Minibinder variants against a nucleoside triphosphate pyrophosphatase

The target is a nucleoside triphosphate pyrophosphatase from Actinomycetes.

Target sequence: MSRSLPLRLVLASASPARRKTLQAAGIEPDVLVSGVDESLVVTDRADELCLELARLKAQAVLARLRPAKDQRTLVIGCDSVLEFDGQVFGKPADPADAVGRWERMRGRSGVLHSGHCLVDVVAGRRAEAVASTTVHFAAASDDEIAAYVDTGEPLAVAGAFTIDGLGGPFVERIEGDPGTVVGLSLPLLRRLLTELDLRIIDLWTKVTPGGQGSGSSAAPKPVPEPGQRESAAESTEEQR

Starting minibinder: MTKFEKFKKFIEKAYDKNPNDVFAYIYVFADKQNILEYDFKLYLMDKYEKVKGSKEEFLKYLDKVVELIKEKLK

Co-folded model of the target and the binder:
Amino acid sequence: MSRSLPLRLVLASASPARRKTLQAAGIEPDVLVSGVDESLVVTDRADELCLELARLKAQAVLARLRPAKDQRTLVIGCDSVLEFDGQVFGKPADPADAVGRWERMRGRSGVLHSGHCLVDVVAGRRAEAVASTTVHFAAASDDEIAAYVDTGEPLAVAGAFTIDGLGGPFVERIEGDPGTVVGLSLPLLRRLLTELDLRIIDLWTKVTPGGQGSGSSAAPKPVPEPGQRESAAESTEEQR
Amino acid sequence: MTKFEKFKKFIEKAYDKNPNDVFAYIYVFADKQNILEYDFKLYLMDKYEKVKGSKEEFLKYLDKVVELIKEKLK
């Protein structure tokens, strides 16, 4: 039975939104972020870029982990990019850039790609894929765009918006799962786990139905770097 | 230039930037070759930790890493 020891998930991302997405799904990740130079990934395809960056983030964390062989440990790396008008957009350079992007995006649609790289550390098995969600933007007025940009929120994210924050009113609808827009697709995570012969329910810890004797695992953890769990939002801390 | 020569040149540049972050790049390169078993990873990691403080010793380690990877690809 794979449940004799808790299944551990390490999130290789500083993003509070990705952490919150997992927590809402009943999964308490350990957060560990390891610096690597993301400029080493060179591609002009949005889906390839976010997948390569997700892989790099996972592998950087893997390089620092020494879990005991009897503590099954997964690492997930994630990266997200917005593709709009056939181009990949990073973070806005300044408020004027953010305004200009919104002037182009309003009333139109783009594609949010989120790369996922899931690794079983000791087994050395890997499953990875890109989830893509089409986002339809509201026809925001000039005043709405200016006010939103003035909050600073769009400057911190590659898409210049957040569906789960102040940007929510400006997303009319999506075609795909909402986690992809936030930065982590739960249905894709479920499929990647299946590829590794695991089930999403094997990750449920503190919110599983019938939670009698909620036993947080006492299993020892590999030595993470101090302070990694409390990282600021990915959009404000990640150097891109 | 061969992929191994490119790799070594890149790793030397990364070492000059920050010796403490270099193993992640070595891990990525070895993992892409689909030859990285957990015990082999631990071996490479342990050796790196002993030599990362000296560029001269690190470069000898890097030569050994490339040699080991080439052997595993045969």

All the complexes here are computed, and every effect on binding is judged from those models rather than measured.

If we introduce V28T and K41Y into the starting binder, what we will see is looser predicted binding. The swaps sit in helix 2 and helix 3, respectively. Neither the start nor this mutant can be placed reliably on the target, so there are no contacts to explain the difference. We keep the start.

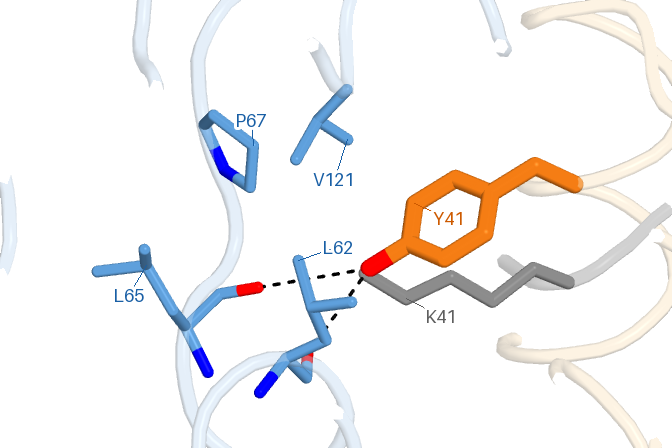
K41Y near target Leu62, Leu65, Pro67 and Val121, with the old side chain in gray, the new one in orange and target residues in blue. Dashes in these pictures mark polar contacts in a single prediction; some don't hold up in repeat predictions, and the text doesn't count them.

Should the binder carry D31L, its predicted affinity for the target will rise. The model now settles on a binding position, with Leu31 of helix 2 resting against target Gln59 and Leu62. A hydrophobic side chain probably suits that spot better than a carboxylate, which is costly to strip of water. This mutant becomes the best design so far.

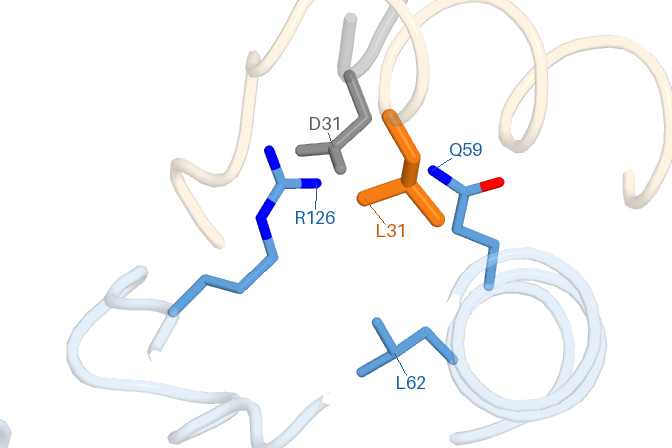
D31L beside target Gln59, Leu62 and Arg126.

What happens to modelled binding with Y38Q is that it goes down sharply. Tyr38, in binder helix 3, lies against target Pro67, Lys69, Val121 and Val122 and hydrogen-bonds to the Pro67 backbone. With glutamine there, the placement becomes uncertain. Glutamine can hydrogen-bond too, but presumably lacks the nonpolar surface to cover this patch. Tyr38 stays.

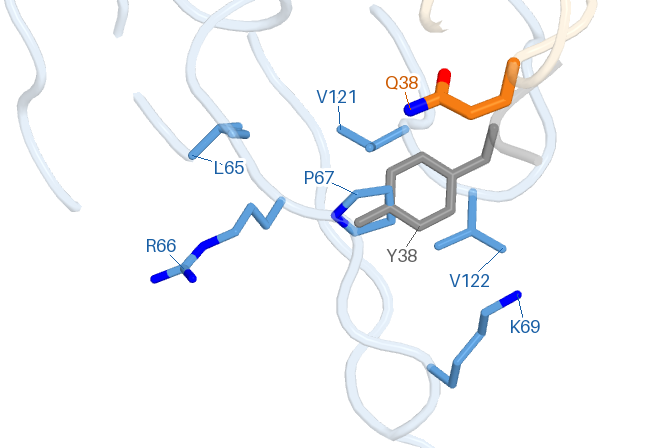
Y38Q among target Arg66, Pro67, Lys69, Val121 and Val122.

If we introduce L31K and L42K, we can expect much looser binding. Binder Leu31 has been contacting target Gln59 and Leu62, and Leu42, in helix 3, leans on target Arg66. The mutant no longer docks convincingly. Putting positive charges beside a leucine and an arginine could hurt in both places, but we cannot divide the blame. Both leucines are kept.

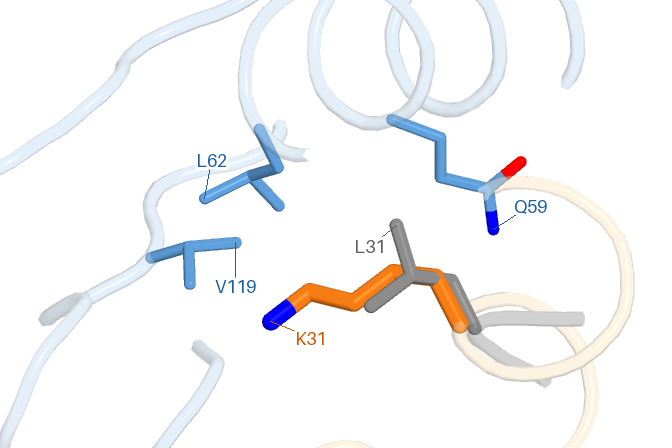
L31K near target Gln59, Leu62 and Val119, with the mutant superimposed on the earlier design's pose.

Should the binder carry Y38M, its computed affinity will fall steeply. The ring that covers target Pro67, Val121 and Val122 is gone, along with the hydroxyl, and no dependable complex emerges. Since methionine is hydrophobic, greasiness alone seems insufficient here, and its slim, flexible shape may be the problem. We again keep tyrosine.

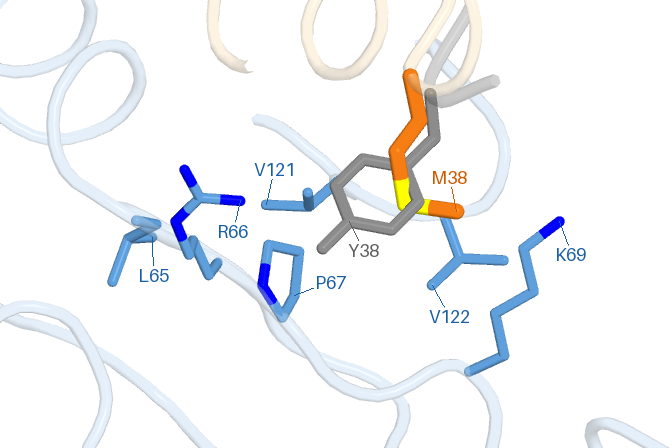
Y38M among target Arg66, Pro67, Lys69, Val121 and Val122.

What happens to predicted binding with F23I is that it goes up a great deal. Both side chains at this helix 2 position only graze target Ala63, so the local contact doesn't explain the gain. The whole binder shifts, however: its Lys13 and Lys17 now meet target Leu40, and Lys17 hydrogen-bonds to target Ser39. In exchange, binder Asp21 gives up a salt bridge to target Arg64, and binder Lys41 loses a hydrogen bond to the target's Leu62 backbone. The smaller residue may permit a better overall seating. This is now the best design so far.

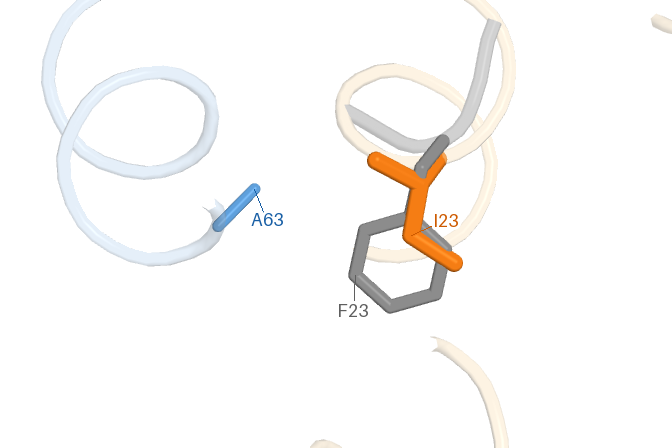
F23I next to target Ala63, with the Phe23 binder superimposed on the mutant's pose.

If we introduce Y27L and N34Y, the model shows much looser binding. Beforehand, Tyr27 in binder helix 2 covers target Gln59, Leu62 and Ala63, while Asn34 in the following loop hydrogen-bonds to target Arg126. Afterwards the binder has no trustworthy position. Losing the ring, losing the hydrogen bond or crowding the loop could each contribute. Neither swap is kept.

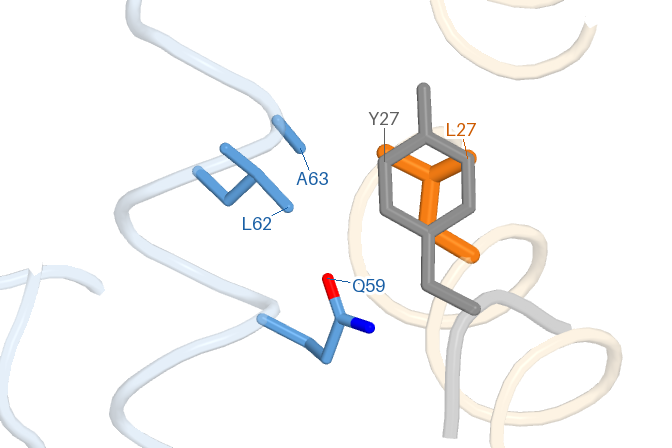
Y27L facing target Gln59, Leu62 and Ala63.

Should the binder carry F10L and Y27G, its affinity is predicted to rise. In helix 1, Leu10 contacts target Leu40 just as phenylalanine does. Gly27 gives up the tyrosine's contacts and only brushes target Gln59, but binder Ile23 and Ala24 now settle against target Ala63 and Gln59, respectively. Binder Tyr38 also reaches target Arg66, while Leu31 leaves Gln59. Removing the ring may let helix 2 sit closer, though neither swap is tested alone. Both go into the best design so far.

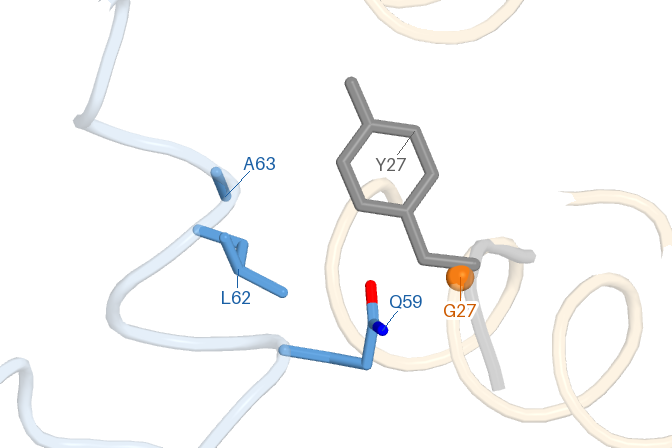
Y27G facing target Gln59, Leu62 and Ala63.

What happens to computed binding with L36G and K41R is that it roughly stays put. The binder's loop residue Leu36 lies along target Gly124, Arg125 and Arg126, whereas glycine hardly reaches Gly124. Binder Arg41 keeps the lysine's contact with target Leu62 and adds hydrogen bonds to the backbones of Leu62 and Leu65. A loss and a gain may cancel, or both may be minor. The pair is not carried forward.

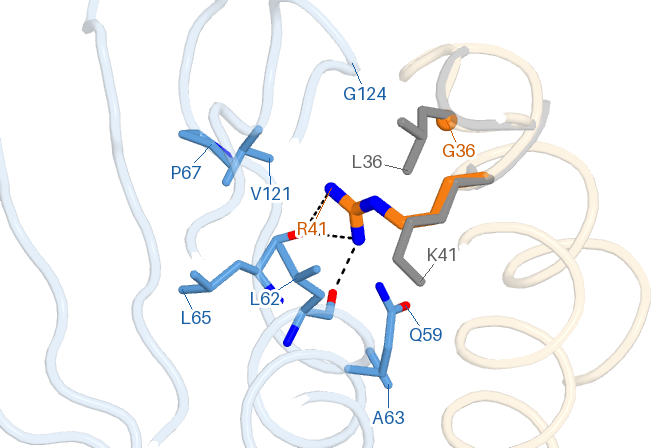
K41R and L36G with target Leu62, Leu65, Pro67, Val121 and Gly124.

If we introduce K17Q and Y25E, what we will see is far looser predicted binding. Lys17, in binder helix 1, forms a salt bridge with target Asp37 besides engaging Ser39 and Leu40, and glutamine keeps only a faint contact with Asp37. Tyr25, in helix 2, hydrogen-bonds to the Asp37 backbone and nestles against target Leu40 and Leu56, whereas glutamate retains only Leu40. Elsewhere, binder Lys32 loses its packing against target Glu52 and Arg55, as does binder Leu42 against Arg66. Removing a positive charge and adding a negative one near an acidic loop is plausibly unfavorable. Both swaps are dropped.

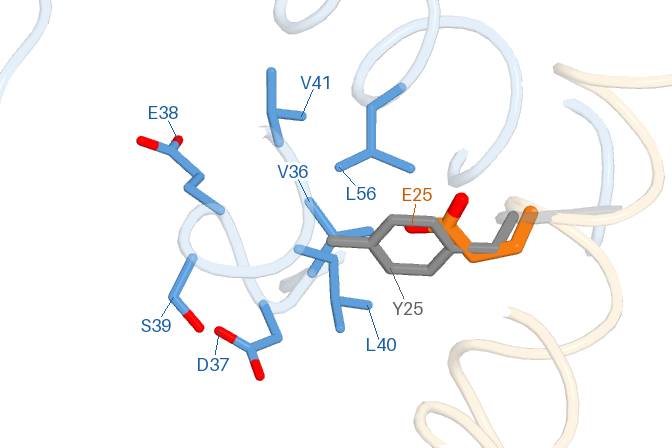
Y25E beside target Leu56 and the loop from Val36 to Val41.

Should the binder carry Y38L, its modelled affinity will hold about steady. Leucine keeps target Pro67 and Val122 but loses the hydrogen bond and the contacts with Arg66, Lys69 and Val121, so those look dispensable in this design. Its branched shape may fit where glutamine and methionine do not. However, those mutants lack F23I, F10L and Y27G, and the present interface may simply be more forgiving. Tyr38 remains.

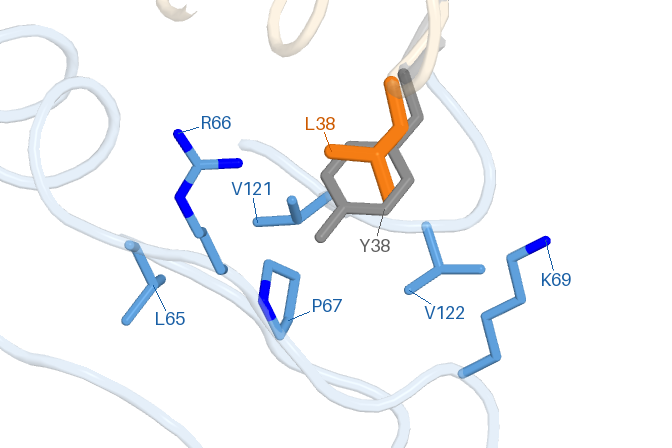
Y38L among target Arg66, Pro67, Lys69, Val121 and Val122.

With K17R, predicted binding essentially stays put. Arginine reproduces the lysine's salt bridge to target Asp37, its hydrogen bond to Ser39 and its contact with Leu40. Either long, positively charged side chain appears to serve, and we stay with lysine.

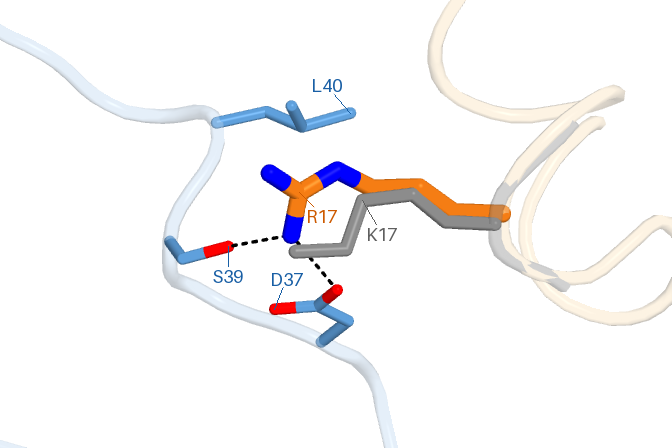
K17R beside target Asp37, Ser39 and Leu40.

If we introduce L31M and L36G, we can expect roughly steady binding. Binder Leu31 by now rests on target Arg55 and Arg126, with a backbone hydrogen bond to Arg126. Methionine preserves all this and also reaches target Cys117, while Gly36 again sheds most of the leucine's contacts. With L36G in two neutral pairs, Leu36 probably contributes little, although compensation is possible in each. The best design so far is unchanged.

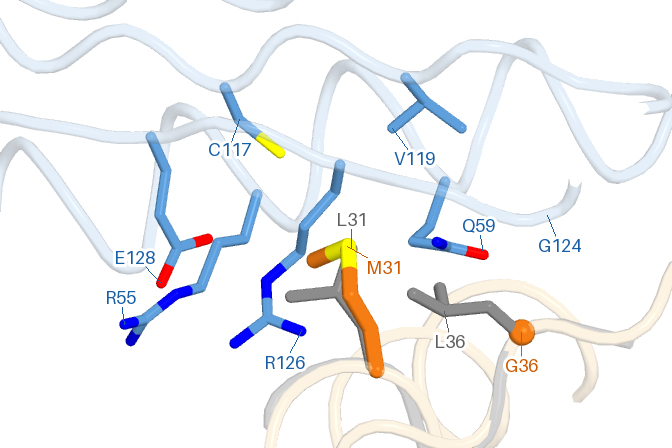
L31M and L36G with target Arg55, Cys117, Gly124 and Arg126.

Should the binder carry Y25S, its predicted affinity will fall a long way. Serine only skims target Leu40, losing both Leu56 and the hydrogen bond to the Asp37 backbone, and binder Lys13 and Lys17 come away from Leu40 as well. This single swap isolates the importance of Tyr25, whose ring likely fills the space by the two leucines while carrying a hydroxyl out to the loop. We keep the tyrosine.

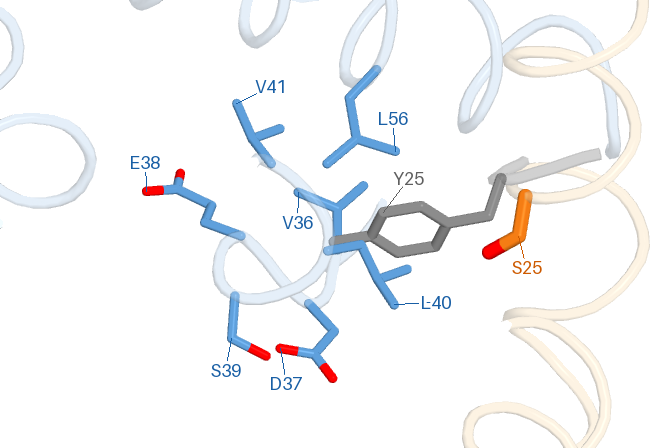
Y25S beside target Leu56 and the loop from Val36 to Val41.

What happens to modelled binding with G27L is that it stays about where it is. Binder Leu27 and Leu31 both contact target Gln59, and binder Met45 picks up target Leu62. Meanwhile, binder Ile23, Ala24 and Tyr38 lose their packing with target Ala63, Gln59 and Arg66, respectively. It looks like an even trade, and Gly27 stays. This tolerance also casts suspicion on N34Y in the earlier pairing with Y27L, though the backgrounds differ.

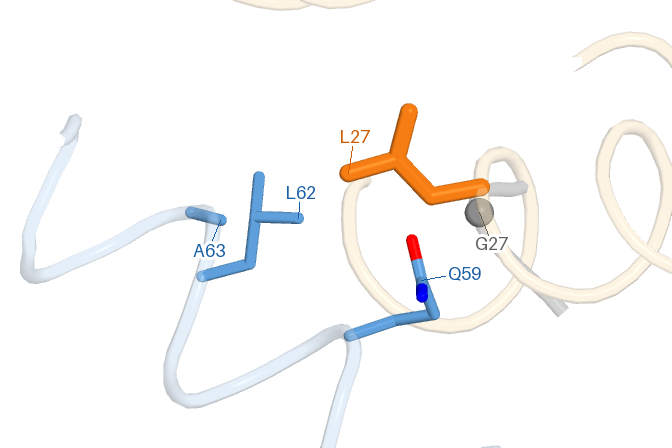
G27L facing target Gln59, Leu62 and Ala63.

The best design overall carries F10L, F23I, Y27G and D31L. It is predicted to bind far better than the start, with a confidently modelled interface.

Its sequence: MTKFEKFKKLIEKAYDKNPNDVIAYIGVFALKQNILEYDFKLYLMDKYEKVKGSKEEFLKYLDKVVELIKEKLK

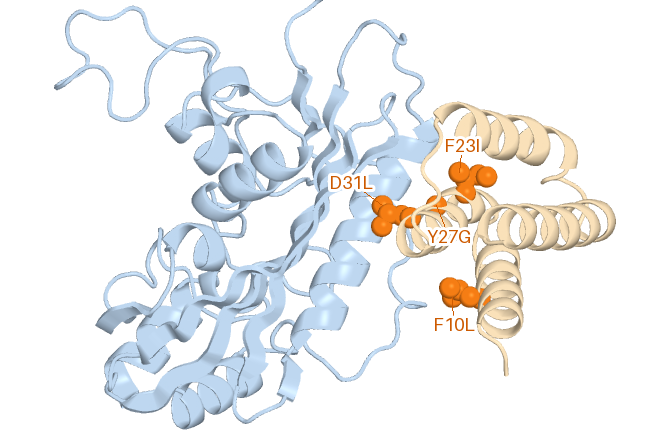
The final complex, with the target in pale blue, the binder in pale orange and the side chains that differ from the start as orange spheres.

The predictions favor a binder that grips the target's loop around Asp37 and Leu40. That calls for tyrosine at binder position 25, lysine or arginine at 17, and a hydrophobic residue such as leucine at 10. Along helix 2, they favor isoleucine over phenylalanine at 23 and leucine or methionine at 31, with glycine or leucine acceptable at 27. Binder Ala24 and Val28 fill out the contact with the target's helix, while binder Lys32 pairs with target Glu52 and binder Asn34 with target Arg126.

On helix 3, the models favor tyrosine at 38 against target Pro67 and Val122, and accept leucine in the final background. Binder Leu42 and Met45 rest against target Arg66, and binder Asp39 and Asp46 form salt bridges with target Lys69 and Arg66, though none of these is tested alone. The predictions argue against serine at 25, aspartate at 31, and glutamine or methionine at 38. Less certainly, because the evidence comes from paired swaps, they also discourage lysines at 31 and 42, tyrosine at 34, and a more negative surface facing the target's acidic loop.